Mutating a minibinder against 6-carboxy-5,6,7,8-tetrahydropterin synthase

The target was 6-carboxy-5,6,7,8-tetrahydropterin synthase from Lentisphaerota, or possibly one domain of it: MYRICKIMWIETGHFLSSSKNSSNCRMPHGHSRKVEIVLASKKLDENSMVCDFQIIKSAFGEFIDSFDHAMLINKNSKHYSYFKENFERVIPFDTDPTSEIISEYFFKHIESQLIREKVYTNKDGVTYAIGDYVFLERVRVWETSSCWAEYSGE

The starting design was a 68-residue minibinder: GKKKKRKIVIIVEKKTDEEFLIYKDDGKKNELIAFSYEFGSAEWLAEEYAKMYKRQNYEPTIEYKEEN

Computed backbone of the complex, before any changes:
Amino acid sequence: MYRICKIMWIETGHFLSSSKNSSNCRMPHGHSRKVEIVLASKKLDENSMVCDFQIIKSAFGEFIDSFDHAMLINKNSKHYSYFKENFERVIPFDTDPTSEIISEYFFKHIESQLIREKVYTNKDGVTYAIGDYVFLERVRVWETSSCWAEYSGE
Amino acid sequence: GKKKKRKIVIIVEKKTDEEFLIYKDDGKKNELIAFSYEFGSAEWLAEEYAKMYKRQNYEPTIEYKEEN
């Protein structure tokens, strides 16, 4: 099994309105999150790669970047309307957007896109193909410099 | 007439390498409004709050400081 990883960074805010403890999680707080996207395959392409690393940015970069500088918030929070009215980018979740929930959300979106689209063109007009034998193995979302959560599918 | 915008300061205070507190100060009250684990997200939050207050006819500035 061969694996490649692309790391992307997003600046996010969130808070967990459903937390039962008195932790700082009930106050708006920010994370500089590292996002790891891991593609895997049992064989290599004609260039001895899983795929070109540039294809990961071309294929999924815009989606990941749509979460950059965003407030991620449970849409059922009493604070949702305040942030939606006052922040430029607010992304609603059906539950508290923990690192686990974010990693699952990213995984499902990227996997769905990878199944539908195998050919990508970058901003320079260069076209890349991902082999049908390549799959999304996991997405890891870092909470801090020392802890992370990941989702690897069902 | 002349528009007069109320001044507000958004303060990012570094407590540790992994703890940044974000306050607003309108000259009468200093209020904790958010926090962050990293400088990059603290900087973004401070800028976002400044944009929000600018839309509310404040004149926001951002200050960065460390705990002594």

The site had two main parts. The binder's third strand and the following loop lay along target residues Met27 to Ser32, forming backbone-to-backbone hydrogen bonds with Pro28 and Gly30. The binder's helix ran from target Glu11 and His31, past His69 to Met71, toward Tyr82, Asn86, Phe87 and Glu88. All structures and outcomes here came from computational prediction, not from experiment.

The first mutant was Leu32→Met + Tyr37→Trp + Glu38→Asp. Binder Leu32 had rested on target Met27, while in the loop Tyr37 touched target His29, His31 and Thr144, and Glu38 touched His31 and Ser32. Predicted affinity was far lower than for the starting design. No reliable pose emerged, so contacts could not show which mutation was responsible.

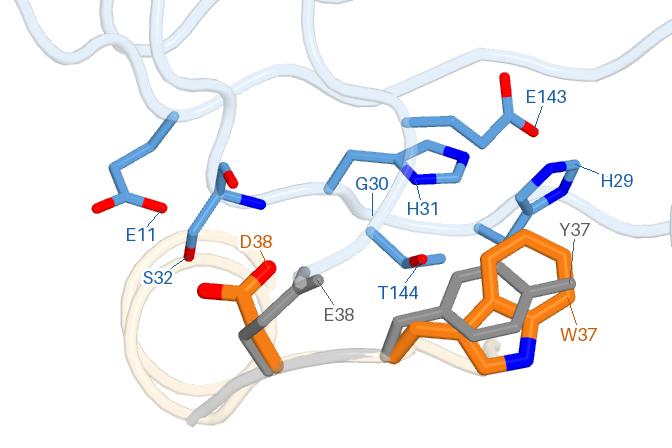
Tyr37→Trp and Glu38→Asp are overlaid on the earlier pose near target His29, His31 and Ser32, with old side chains gray, new ones orange and target residues blue. Here and below, any dashes link polar atoms that lie close in one sampled model; the text follows the consensus of the predictions, so the two can differ.

Next came Tyr37→Pro + Glu48→Asp + Arg55→His. The backbone of Tyr37 had paired with target Gly30; on the helix, Glu48 touched target Phe87 and Glu88, and Arg55 bonded to the Asn86 backbone. Computed binding went down sharply, leaving the binder's placement uncertain. Proline lacks an amide hydrogen and may have disrupted the backbone pairing, though it was not tested alone.

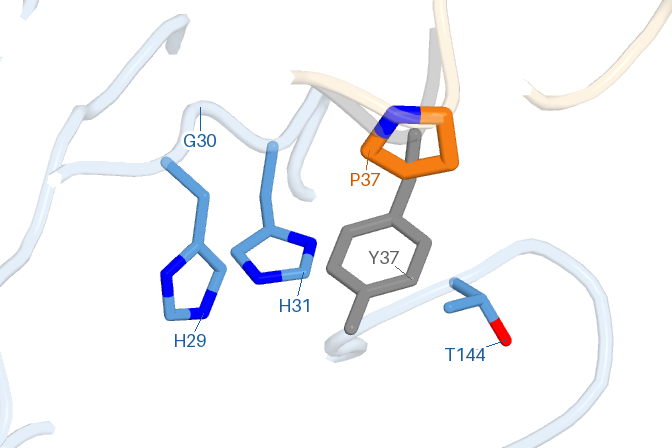
Tyr37→Pro is shown beside target His29, Gly30 and His31.

In Phe35→Ile + Glu48→Gln, the strand's phenylalanine had packed against target Asn24, Met27 and His29, and the helix's glutamate sat near the like charge of target Glu88. The pair was predicted to improve binding and became the current lead. Ile35 kept the backbone pairing, and Gln48 added a hydrogen bond to the Glu88 side chain. Replacing repulsion with a neutral hydrogen-bond donor was a plausible reason, but neither mutation was isolated.

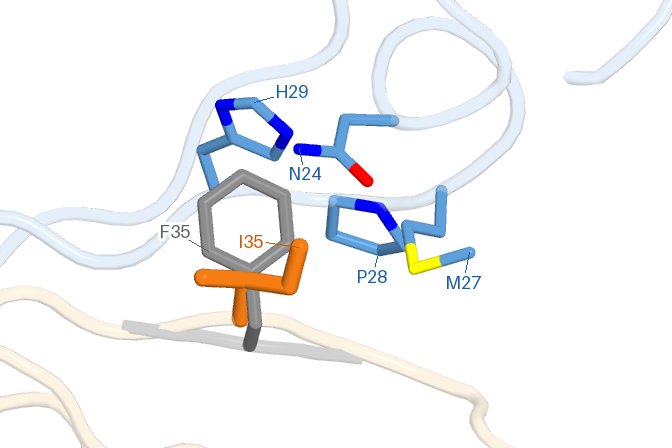
Phe35→Ile is shown among target Asn24, Met27, Pro28 and His29.

Glu38→Asp alone shortened a loop residue that touched target His31 and Ser32. Predicted affinity was essentially unchanged, and the lead stayed. Asp38 lost the His31 contact but kept the hydrogen bond to the Ser32 backbone, which perhaps sufficed.

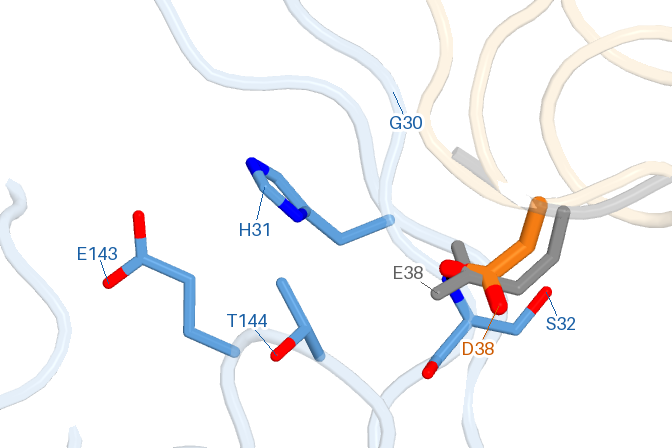
Glu38→Asp appears near target His31, Ser32 and Glu143.

Ile33→Met + Ser36→Thr + Ser41→Leu followed. On the strand, Ile33 grazed target Met27 and Pro28, and Ser36 lay on Gly30. Ser41, early in the helix, nestled against target Gly30 and His31 and hydrogen-bonded to Glu11 and His31. This mutant came out far behind the current lead in the prediction, without a dependable pose. Leucine may have been too bulky so near the target backbone.

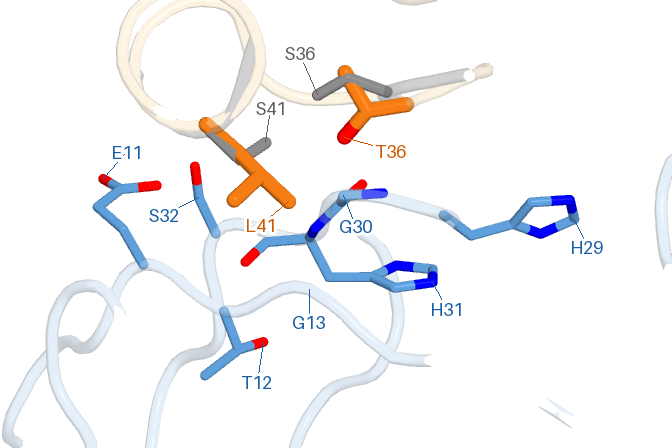
Ser41→Leu and Ser36→Thr are overlaid on the earlier pose by target Glu11, Gly30 and His31.

Glu18→Val + Ser41→Gln changed the same helix serine, along with a loop glutamate that hydrogen-bonded to target Ser145. The combination was predicted to be very harmful. No trustworthy complex formed, which again fitted crowding at position 41 without proving it.

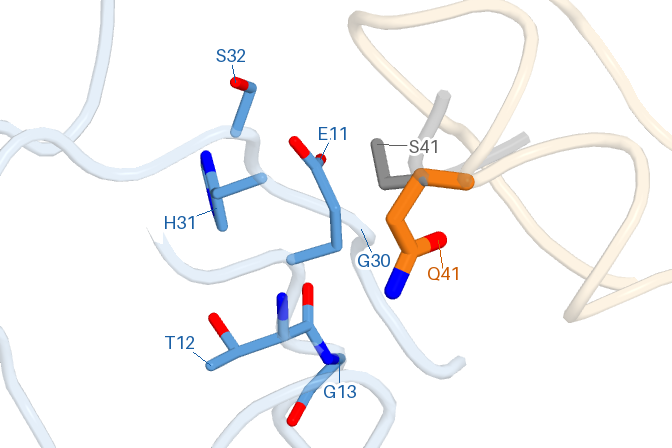
Ser41→Gln is drawn with target Glu11, Gly30, His31 and Ser32.

Ile33→Val + Tyr37→Phe + Ser41→Gly trimmed the side chain near target Met27, removed the hydroxyl from the ring on target His29 and His31, and deleted the side chain against Gly30. Computed binding went far down, and the pose was unresolved. Crowding was an unlikely cause here; glycine may have loosened the helix, or the tyrosine hydroxyl may have mattered.

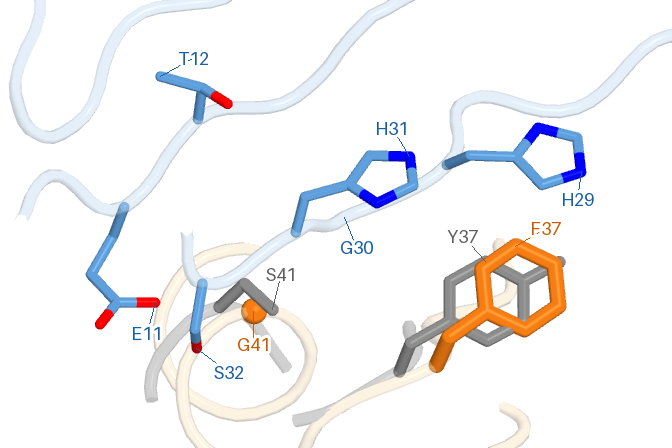
Tyr37→Phe and Ser41→Gly appear beside target His29, Gly30 and His31.

Ser36→Leu + Ser41→Arg + Gln48→Pro replaced both serines lying on target Gly30 and the glutamine bonded to target Glu88. It was predicted to impair binding severely and gave no credible pose. Added bulk and a proline within the helix were both reasonable suspects.

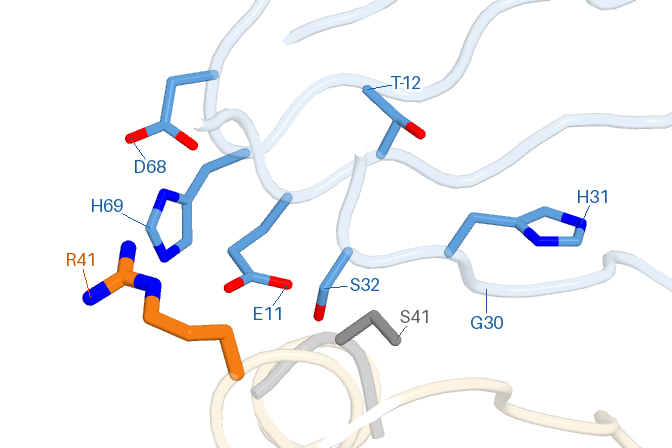
Ser41→Arg is overlaid on the earlier pose near target Glu11, His31 and His69.

Ile33→Val was then made alone, at the strand position that only brushed target Met27 and Pro28. It was predicted to be harmless but was not kept. Valine remained just as peripheral, suggesting that the earlier loss with this mutation owed more to Tyr37→Phe or Ser41→Gly.

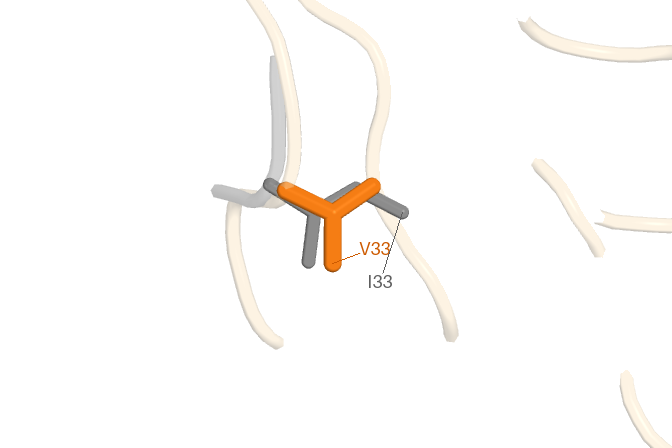
Ile33→Val is shown with no target residue close enough to draw.

Ala34→Val enlarged the next strand residue, which also made only glancing contact with target Met27 and Pro28. Computed binding held level, so the lead stayed. Valine scarcely reached those residues either, and its extra carbons apparently added little packing.

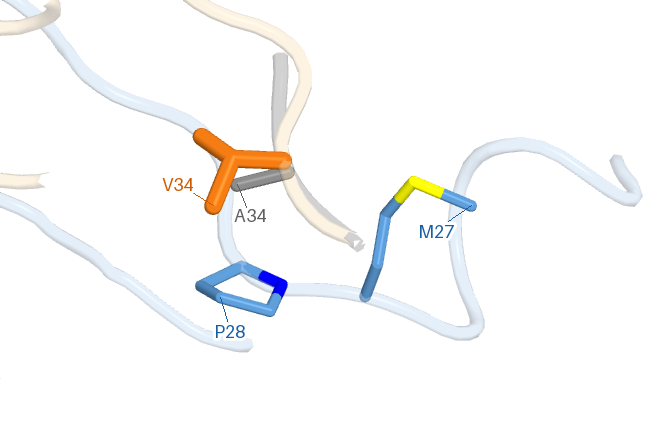
Ala34→Val is shown near target Met27 and Pro28.

Trp44→Tyr altered a helix residue that covered target Thr12, Gly13, His69, Ala70 and Met71 and bonded to the His69 backbone. Predicted affinity was higher, and this mutant became the current lead. Tyrosine covered less of the patch but hydrogen-bonded to the backbones of Ala70 and Met71, while binder Ser41 gained bonds to target Gly30 and Ser32. The smaller ring with its polar tip probably suited the exposed backbone there and let the helix settle.

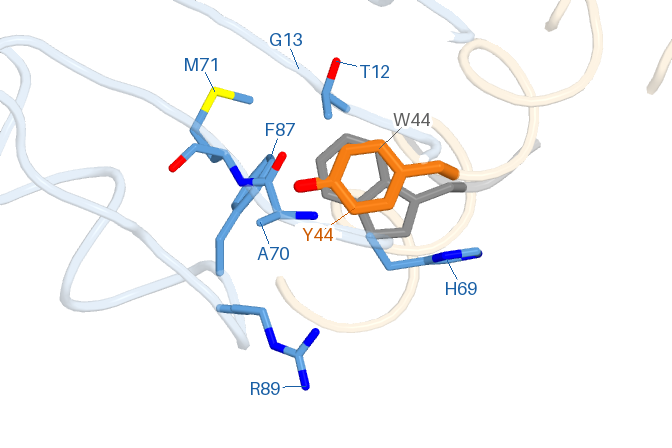
Trp44→Tyr is drawn among target Thr12, His69, Ala70 and Met71.

Gln48→Leu removed the amide that lay against target Phe87 and bonded to both the backbone and side chain of Glu88. The mutant came out behind in the prediction. Leucine kept the Phe87 contact but lost both hydrogen bonds, and binder Lys51 no longer packed against Glu88. Hydrophobic contact alone seemed insufficient here.

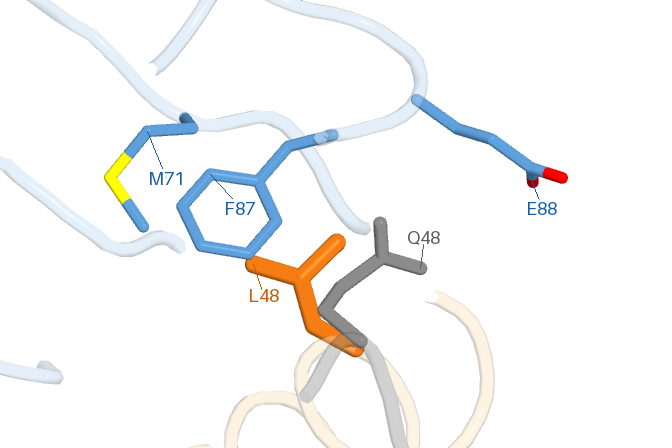
Gln48→Leu appears with target Met71, Phe87 and Glu88.

Glu18→Trp + Arg55→Gly replaced residues that hydrogen-bonded to target Ser145 and Asn86, respectively. Predicted affinity hardly moved, and neither mutation was carried forward. Trp18 leaned on Ser145 and Gly55 made no lasting contact, so both bonds looked dispensable. That also cast more suspicion on Ser41→Gln in its earlier pairing with Glu18→Val.

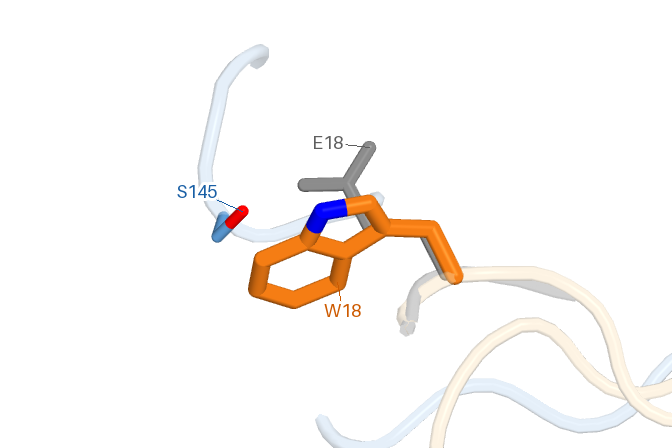
Glu18→Trp is shown beside target Ser145.

Next was Ser36→Ala + Glu38→Gln + Ser41→Ala. In the current lead, Ser36 touched target Gly30, Glu38 touched Ser32, and the Ser41 hydroxyl bonded to the Gly30 and His31 backbones. Computed binding went up, and all three mutations joined the lead. Ala36 stayed on Gly30, while Gln38 reached target His31 and bonded to the Ser32 and Glu143 backbones. Ala41 lost the hydroxyl's bonds but kept its packing and its backbone bonds to target Glu11 and Ser32. Alanine is small yet favors a helix, unlike glycine, and neutral glutamine may have sat more comfortably near acidic Glu143. Their contributions could not be separated.

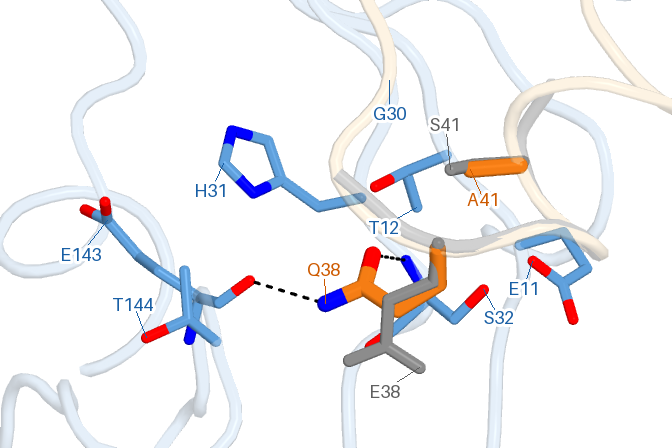
Ser41→Ala and Glu38→Gln are drawn with target Glu11, His31, Ser32 and Glu143.

Thr16→Ser + Tyr49→Phe changed a first-strand residue with no persistent target contact and a helix residue resting on target Phe87. The prediction was about even with the current lead, which was retained. Ser16 remained uninvolved, while Phe49 kept Phe87 and also touched target Pro28. The hydroxyl at position 49 appeared unnecessary.

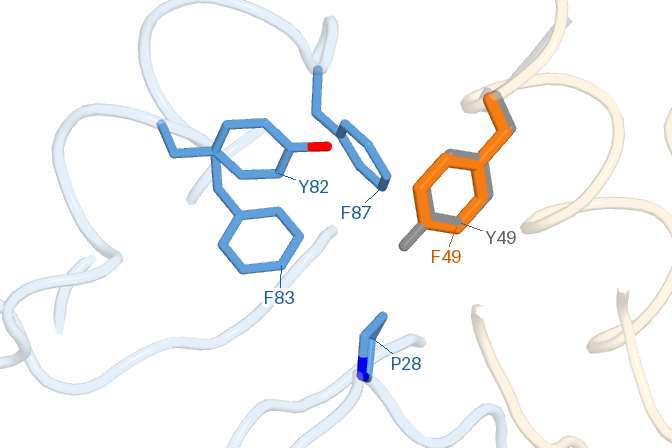
Tyr49→Phe appears among target Pro28, Tyr82, Phe83 and Phe87.

Gln48→Asn shortened by one carbon the side chain that touched target Phe87 and bonded to Glu88. It was predicted to be harmful. Asparagine kept the Phe87 contact and the bond to the Glu88 backbone but lost the bond to its side chain, suggesting that reach mattered as well as polarity.

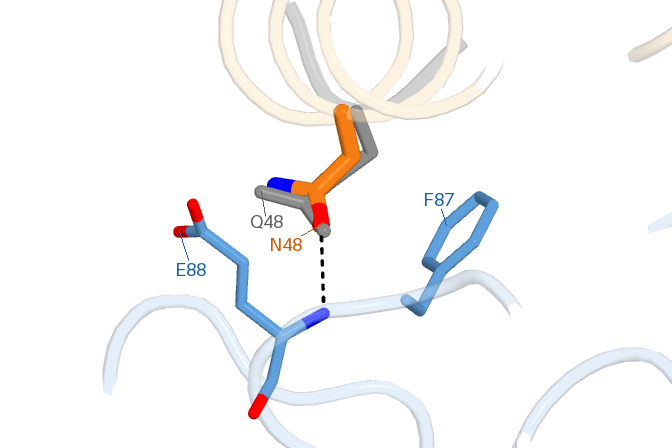
Gln48→Asn is shown against target Phe87 and Glu88.

The best design overall carried Phe35→Ile + Ser36→Ala + Glu38→Gln + Ser41→Ala + Trp44→Tyr + Glu48→Gln. Its interface was modelled with confidence, and its predicted affinity was far higher than the starting design's.

Its sequence was: GKKKKRKIVIIVEKKTDEEFLIYKDDGKKNELIAIAYQFGAAEYLAEQYAKMYKRQNYEPTIEYKEEN

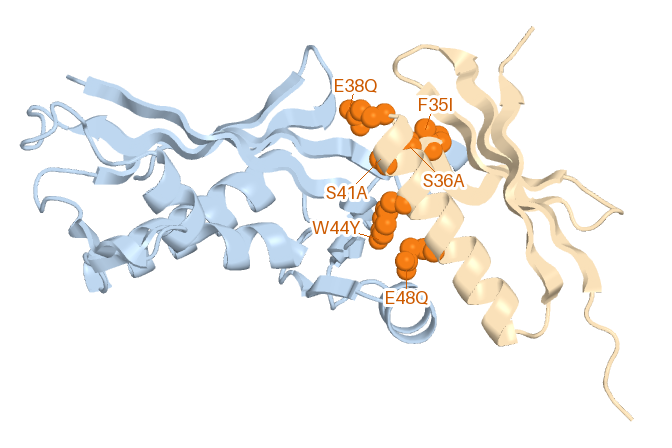
The whole final complex is shown with the target pale blue, the binder pale orange and the side chains that differ from the start as orange spheres.

Against this target, the predictions favored a binder whose backbone at positions 35 and 37 paired with target Pro28 and Gly30, with a hydrophobic side chain at 35 and Tyr37 against target His29 and His31. They favored small residues at binder positions 36 and 41, with alanines there accompanied by Gln38. The clearest single preferences were on the helix: Tyr44 to bond with the backbone of target Ala70 and Met71, and Gln48, neutral and long enough to engage both the backbone and side chain of target Glu88. Binder positions 18, 33, 34, 49 and 55 tolerated some change. The predictions argued against leucine or asparagine at 48 and, from combined mutants only, against bulk or glycine at 41, replacement of Tyr37, and proline in the pairing loop or helix.